# Substitutions in a minibinder against Mini-circle protein

The target is Mini-circle protein from Actinomycetes.

Target sequence: MMGIQVQGTAVDVERAALLRTLEEMRGNVRYTVRNLTDEQADQRTTASELCLGGVVKHLARGERHWIRFILDGDPGIDYADPQVLAGHLESMRMQEGETLAGLLAEYGETAQETERVVHGLPDLEVNQKLPSAPWWPEDAWWTARDVLLHLIAETAQHAGHCDIIRETLDGQKTMG

Starting binder: SGAWKGKTLEEQIALLEKSIARLDERIEETRNNDDLSDAEKAKVIKEIRRAKRVLQRVLAERKAKQ

Folding the sequences together gives this model.
């Protein structure tokens, strides 16, 4: 009988490592926004336009965008469209009717969708052509692995932004 | 954030003014769209007006820098 049960494939080990690391970065973000009111989450405490609630929203919706890109490719966004432009300019700000709790719930739902999609892929080499945009190389393709690495890097960078914003707001620190 | 790449302050202002004018046109087009119910028109116009307020705020910020 040659039916040997081997441990998970190299792809399964890699998926687990990437997803665990992304969740750790999300955890750093969630920690920086702990125990805040909506008013505090909407404050811009540095020279930038960034606020904690806006960063959470950006990460949640950006992650959802990238996960859908793995499945469906370039959505064909037209930045010459004035409604698209307006949305882009406000993507890092809390809007009327948004709450920090609601945005954190959205982030949690996005995290669950990421887990489901990534585990459902045949492998991490499935790829899609990047959108035509000035900030992407022309004729570039990203694999699901590339997307996950990008999400980890972006989430880690914004966690650092959140640390500085939080420290300026009330002195709380994630590191040191 | 790539939306402003390579644009001068004057070019940004011109783009914002043109974009706001396009949104006003879109509101009127929506009002006159016989394929939409009154409820659908209200929802579409509400989103256009929200976008317009964003662009107007950014326009005011840019003009203050002139």
């Amino acid at each position: 009988m040659m039916g040997i049960q081997v441990q998970g494939t190299a792809v399964d080990v890699e998926r687990a490592a990437l997803l665990r690391t992304l969740e750790e970065m999300r955890g750093n973000v969630r920690y920086t926004v702990r125990n805040l009111t909506d008013e505090q989450a909407d404050q811009r405490t540095t020279a930038s336009e960034l606020c904690l609630g806006g960063v959470v929203k950006h990460l949640a919706r950006g992650e959802r965008h990238w996960i859908r890109f793995i499945l469906d490719g370039d959505p064909g966004i037209d930045y010459a469209d004035p409604q698209v432009l307006a949305g882009h300019l406000e993507s890092m700000r809390m809007q009327e009717g948004e709450t920090l709790a609601g945005l954190l719930a959205e982030y949690g739902e996005t995290a669950q969708e990421t887990e489901r999609v990534v585990h459902g892929l045949p492998d991490l080499e499935v790829n899609q052509k990047l959108p035509s945009a000035p900030w992407w190389p022309e004729d570039a393709w990203w694999t699901a692995r590339d997307v996950l690495l990008h999400l980890i890097a972006e989430t880690a960078q914004h966690a650092g932004h959140c640390d500085i914003i939080r420290e300026t707001l009330d002195g709380q620190k994630t590191m040191g | 954030s790539g939306a402003w790449k390579g644009k001068t302050l004057e070019e940004q202002i011109a783009l914002l003014e043109k974009s706001i004018a396009r949104l006003d046109e879109r509101i009127e087009e929506t009002r006159n769209n016989d394929d939409l119910s009154d409820a659908e028109k209200a929802k579409v116009i509400k989103e256009i007006r929200r976008a317009k307020r964003v662009l107007q705020r950014v326009l005011a910020e840019r003009k203050a820098k002139q």

All structures and binding effects here are computed rather than measured.

## Round 1: arginine 26 to lysine

With arginine 26 changed to lysine, predicted binding stays about level. On the binder's first helix, Lys26 keeps the salt bridge to target Asp81 and hydrogen bond to Gln83, losing only the packing against Pro82. Either long, positive side chain seems adequate. The starting design remains the parent sequence.

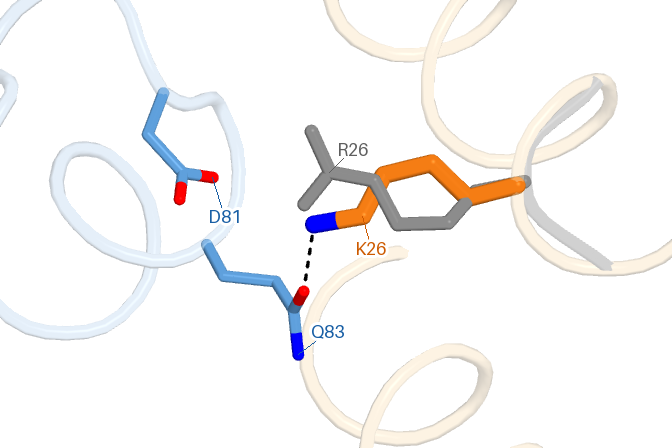
Arginine 26 (old, gray) to lysine (new, orange), with target Asp81 and Gln83 (blue). These views use one predicted model apiece and draw its polar contacts as dashes; a bond that most other predictions lack is treated as absent in the text.

## Round 2: serine 1 to valine, alanine 51 to leucine, valine 54 to alanine

Together, these substitutions make predicted binding fall sharply. Loop residue Ser1 grazed target His88; on the second helix, Ala51 lay against target Gln83, and Val54 against Ala86 and Glu90. The variant cannot be placed reliably and is dropped. Crowding at 51 or lost packing at 54 could be responsible.

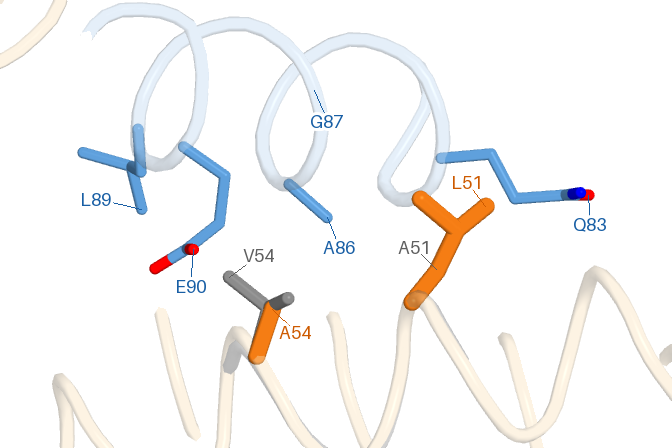
Alanine 51 to leucine and valine 54 to alanine, overlaid near target Gln83, Ala86 and Glu90.

## Round 3: glutamate 47 to tyrosine, alanine 51 to valine, leucine 55 to asparagine

The model suggests these substitutions greatly diminish binding. Binder Glu47 only brushed target Gln83, but Leu55 covered target Leu85 and Ala86, a nonpolar patch ill suited to asparagine. Position 51 also grows again. No dependable pose emerges, the causes cannot be separated, and the parent sequence stands.

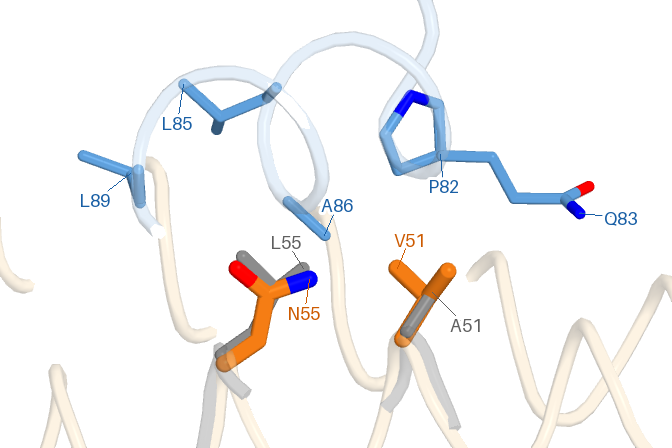
Leucine 55 to asparagine and alanine 51 to valine, overlaid near target Gln83, Leu85 and Ala86.

## Round 4: alanine 3 to phenylalanine

Alanine 3 becomes phenylalanine, and the predicted outcome is an improvement. From the binder's N-terminal loop, alanine hardly reached target Leu85, His88 and Trp135. Phe3 rests against all three and Tyr79, while binder Trp4 gains contact with Leu85. The ring probably fills this largely aromatic patch. This variant becomes the parent sequence.

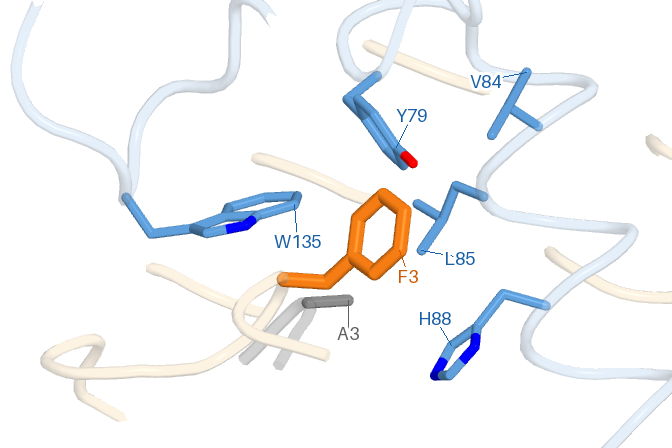
Alanine 3 to phenylalanine, with target Tyr79, Leu85, His88 and Trp135.

## Round 5: leucine 23 to lysine

With leucine 23 changed to lysine, the binder plausibly binds far worse in the model. First-helix Leu23 sat against target Pro82 and Gln83. The variant has no reliable pose, perhaps because a charge is costly against the nonpolar proline ring. Leucine stays.

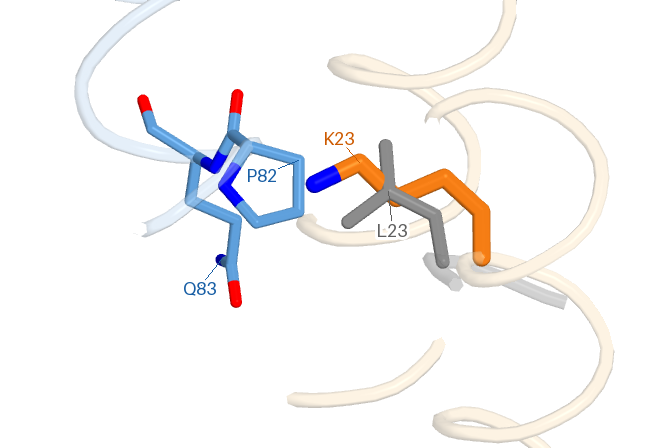
Leucine 23 to lysine, overlaid near target Pro82 and Gln83.

## Round 6: arginine 50 to histidine

With histidine replacing arginine 50, computed binding is about unchanged. Second-helix Arg50 only skimmed target Glu90, whereas His50 packs against it and forms a hydrogen bond. The closer contact brings no evident benefit, and the substitution is not kept.

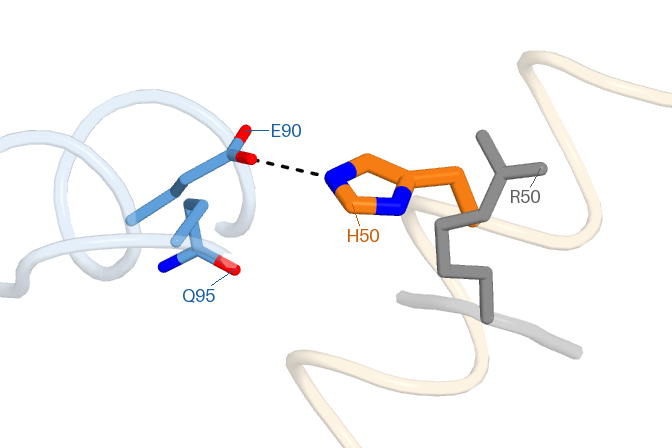
Arginine 50 to histidine, with target Glu90 and Gln95.

## Round 7: arginine 50 to serine

According to the model, arginine 50 to serine likely has little effect on binding. Ser50 loses the faint contact with target Glu90. Since tightening and removing that contact give similar results, this position seems to contribute little. The parent sequence is unchanged.

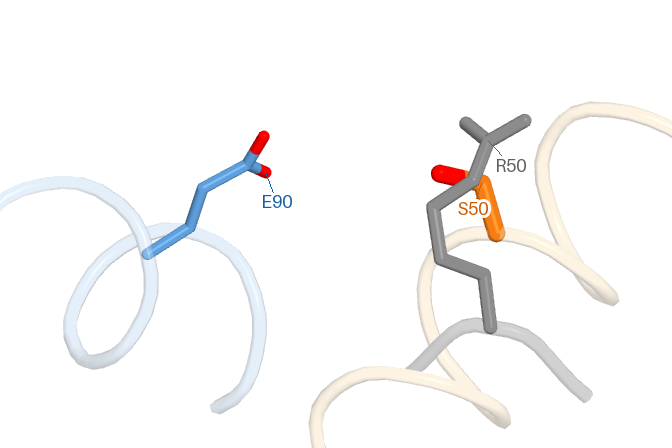
Arginine 50 to serine, with target Glu90.

## Round 8: arginine 26 to proline

Arginine 26 becomes proline, and predicted binding declines. The bonds to target Asp81 and Gln83 disappear, and proline may also distort the helix. Binder Leu55 gains target Pro82, but Trp4 loses target Leu85 and Leu23 loses target Gln83. Arginine stays.

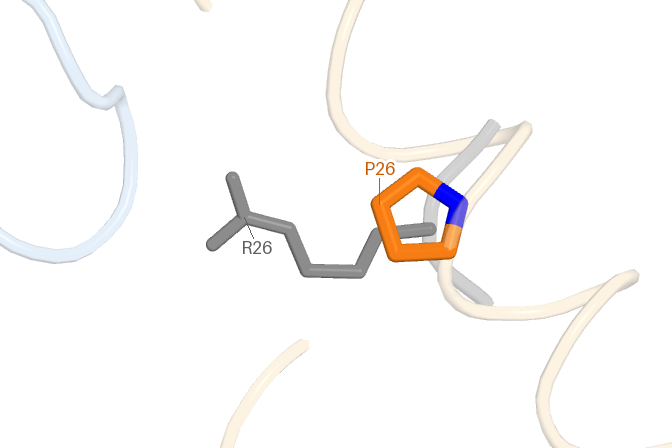
Arginine 26 to proline, with no target residue near enough to draw.

## Round 9: serine 19 to methionine

With serine 19 changed to methionine, the binder is expected to bind worse. First-helix Ser19 lightly touched target Pro82 and Leu85; Met19 presses against both and Ala80. Binder Leu55 gains target Pro82, but the loop suffers: Phe3 loses target His88, and Trp4 loses target Leu85 and Leu89. The added bulk may shift the binder, and serine stays.

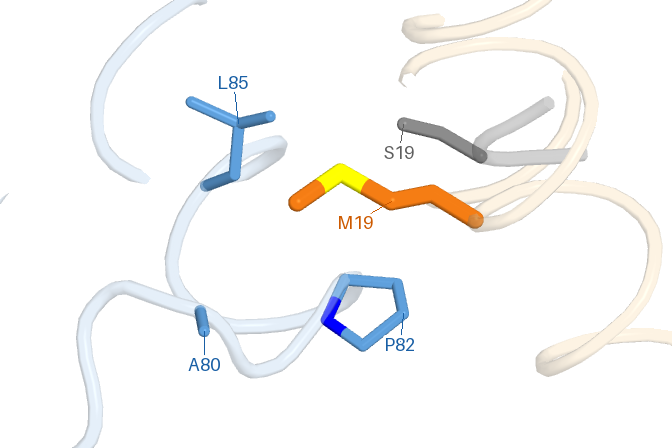
Serine 19 to methionine, with target Ala80, Pro82 and Leu85.

## Round 10: arginine 26 to glycine

With glycine replacing arginine 26, predicted binding falls steeply. The variant has no trustworthy pose and is discarded. Glycine cannot reach target Asp81 or Gln83 and may loosen the helix. Of the replacements tried, only lysine preserves both bonds and holds level, suggesting that they matter.

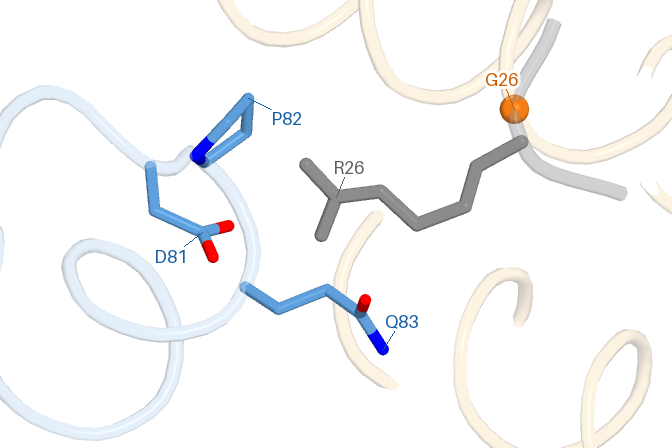
Arginine 26 to glycine, with target Asp81, Pro82 and Gln83.

## Round 11: serine 19 to lysine

The model indicates that serine 19 to lysine greatly diminishes binding. No settled pose is found. Like methionine, lysine is probably too large for the space beside target Pro82 and Leu85, and it adds a charge against nonpolar surface. Serine stays.

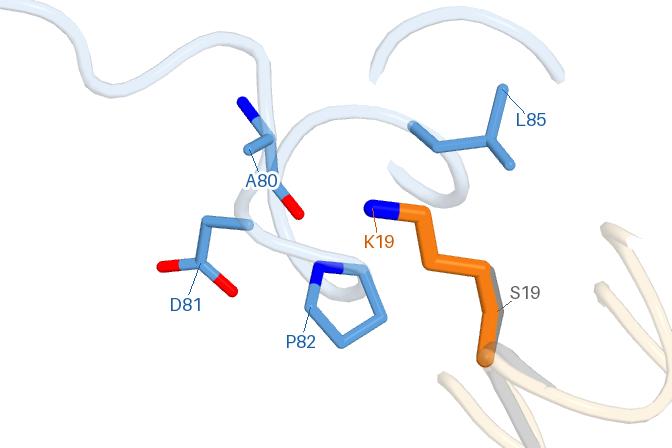
Serine 19 to lysine, overlaid near target Pro82 and Leu85.

## Round 12: phenylalanine 3 to glutamine, arginine 57 to aspartate

These two substitutions bring a large predicted decline. Glutamine removes the ring that met target Tyr79, Leu85, His88 and Trp135. Aspartate replaces a second-helix positive charge near target Arg93, which might ease repulsion, though it suits helices poorly. Ring loss is a plausible cause, but the variant cannot be placed reliably. Neither substitution is kept.

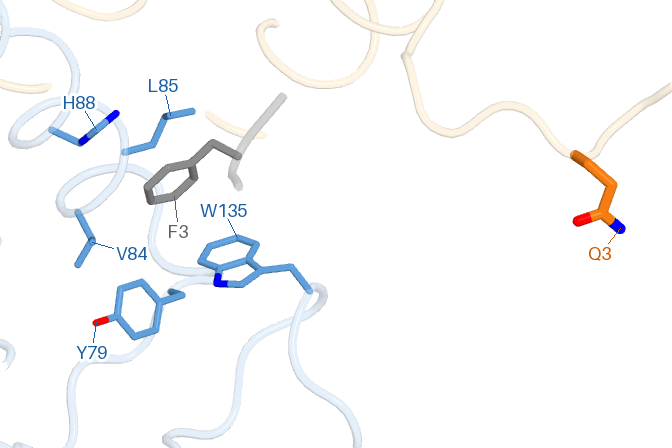
Phenylalanine 3 to glutamine, overlaid near target Tyr79, Leu85, His88 and Trp135.

## Round 13: leucine 23 to valine, arginine 62 to lysine

With both substitutions in place, the binder plausibly binds better in the model. Val23 keeps target Pro82 but releases Gln83, and second-helix Lys62 preserves the salt bridge to target Glu49. Binder Phe3 gains target Val84. The pair may let the binder seat better, though neither is tested alone. Both enter the parent sequence.

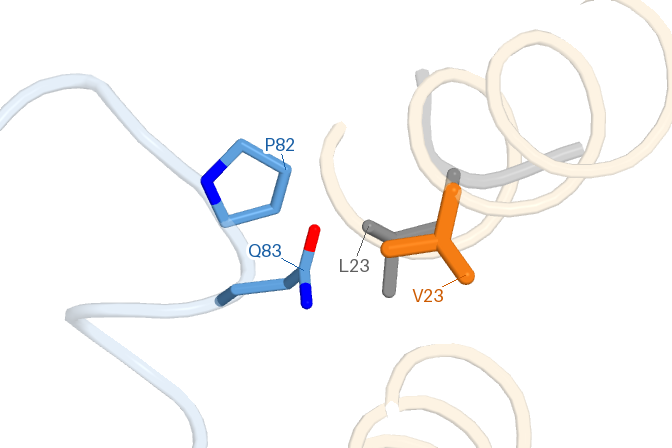
Leucine 23 to valine, with target Pro82 and Gln83.

## Round 14: lysine 43 to alanine

With alanine replacing lysine 43, predicted binding falls. Neither residue makes lasting target contact from this second-helix position, so any effect is presumably indirect. Binder Leu55 gains target Pro82, while Phe3 loses target Val84, Val54 loses target Leu89, and Glu61 loses a salt bridge to target Arg44. Lysine stays.

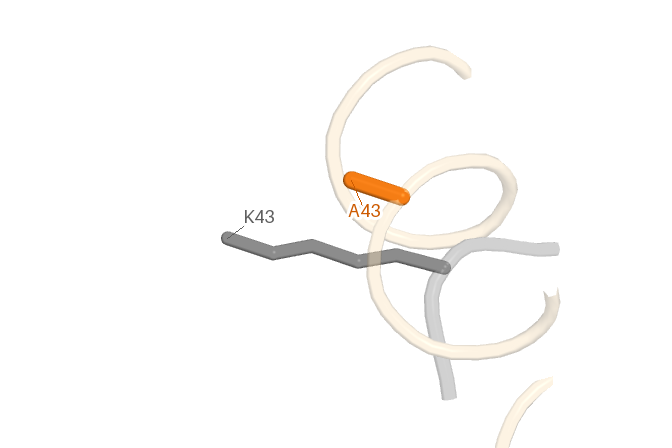
Lysine 43 to alanine, with no target residue near enough to draw.

## Round 15: phenylalanine 3 to proline, valine 23 to leucine

By the model's account, this pair greatly diminishes binding. Pro3 keeps target Leu85 and His88 but loses Val84 and Trp135. Binder Leu23 regains target Gln83, and Leu15 slips off target Leu85. Since leucine served at 23 in earlier parent sequences, the missing ring is the likelier cause. Both substitutions are dropped.

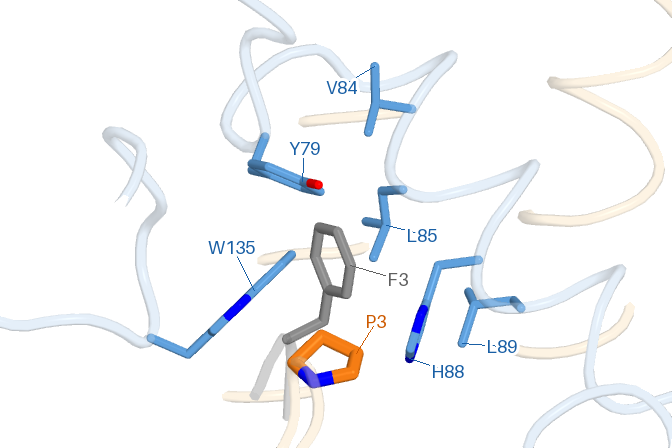
Phenylalanine 3 to proline, with target Val84, Leu85, His88 and Trp135.

## Round 16: tryptophan 4 to phenylalanine, lysine 18 to arginine, arginine 57 to glutamate

These three substitutions yield a predicted improvement. Phe4 retains the loop's contact with target Leu89, and first-helix position 18 still makes no sustained target contact. Glu57 removes a like charge beside target Arg93, though it only grazes that residue. New salt bridges join binder Glu61 to target Arg93 and binder Lys65 to target Glu49. Better charge matching may help, but the credit cannot be divided. All three are carried forward.

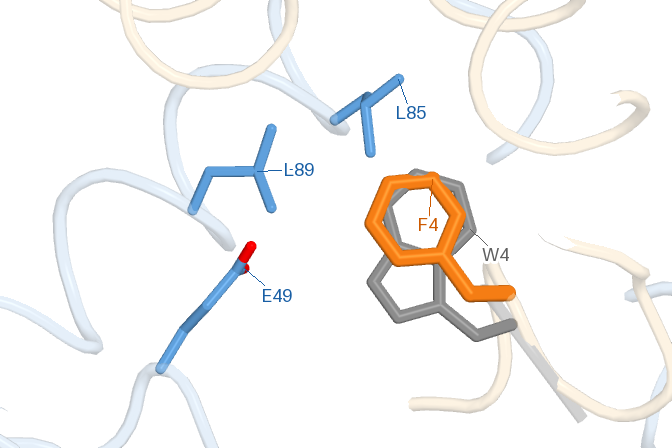
Tryptophan 4 to phenylalanine, with target Glu49, Leu85 and Leu89.

## Round 17: isoleucine 48 to methionine, lysine 62 to arginine

With these substitutions, the binder is expected to bind about the same. Second-helix Met48 brushes target Gln83 as isoleucine did, Arg62 keeps the salt bridge to target Glu49, and binder Arg26 gains packing on target Pro82. Either positive residue seems workable at 62. Neither substitution is kept.

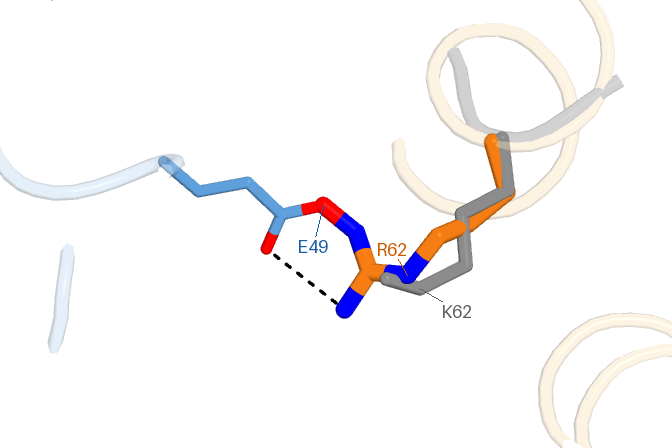
Lysine 62 to arginine, with target Glu49.

## What the predictions favor

The best design comes from round 16, carrying Phe3, Phe4, Arg18, Val23, Glu57 and Lys62. It is predicted to bind far better than the starting binder, with a confidently modelled interface.

Final binder: SGFFKGKTLEEQIALLERSIARVDERIEETRNNDDLSDAEKAKVIKEIRRAKRVLQEVLAEKKAKQ

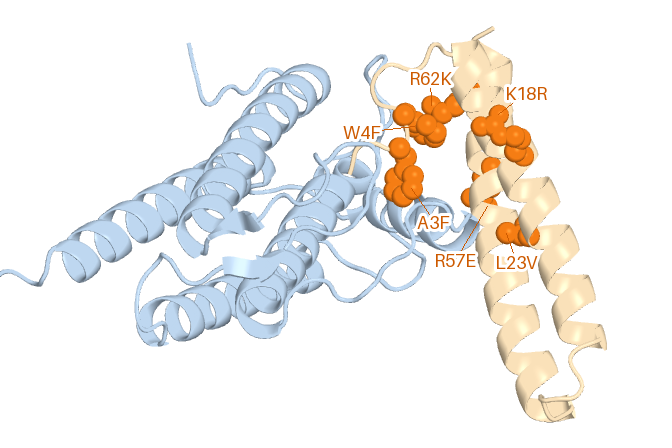
The final complex, with the target pale blue, the binder pale orange and substituted side chains as orange spheres.

The predictions favor nonpolar cover for the target helix running from Pro82 to Glu90. The clearest gain is an aromatic ring at binder position 3, meeting target Tyr79, Val84, Leu85, His88 and Trp135. Binder Phe4, Val54 and Val58 cover target Leu89, Leu15 and Leu55 cover target Leu85, and Val23 rests on target Pro82.

Around this core, they favor complementary charges: arginine or lysine at binder 26 for target Asp81 and Gln83, positive residues at 62 and 65 for target Glu49, and Glu61 for target Arg44 and Arg93. Glutamate at binder 57 may help, while position 50 is tolerant.

They disfavor long side chains at binder 19, lysine at 23, proline or glycine at 26, and alanine at 43. On evidence from combined substitutions only, it also seems best to avoid enlarging Ala51, shrinking Val54, making Leu55 polar or removing the ring at position 3.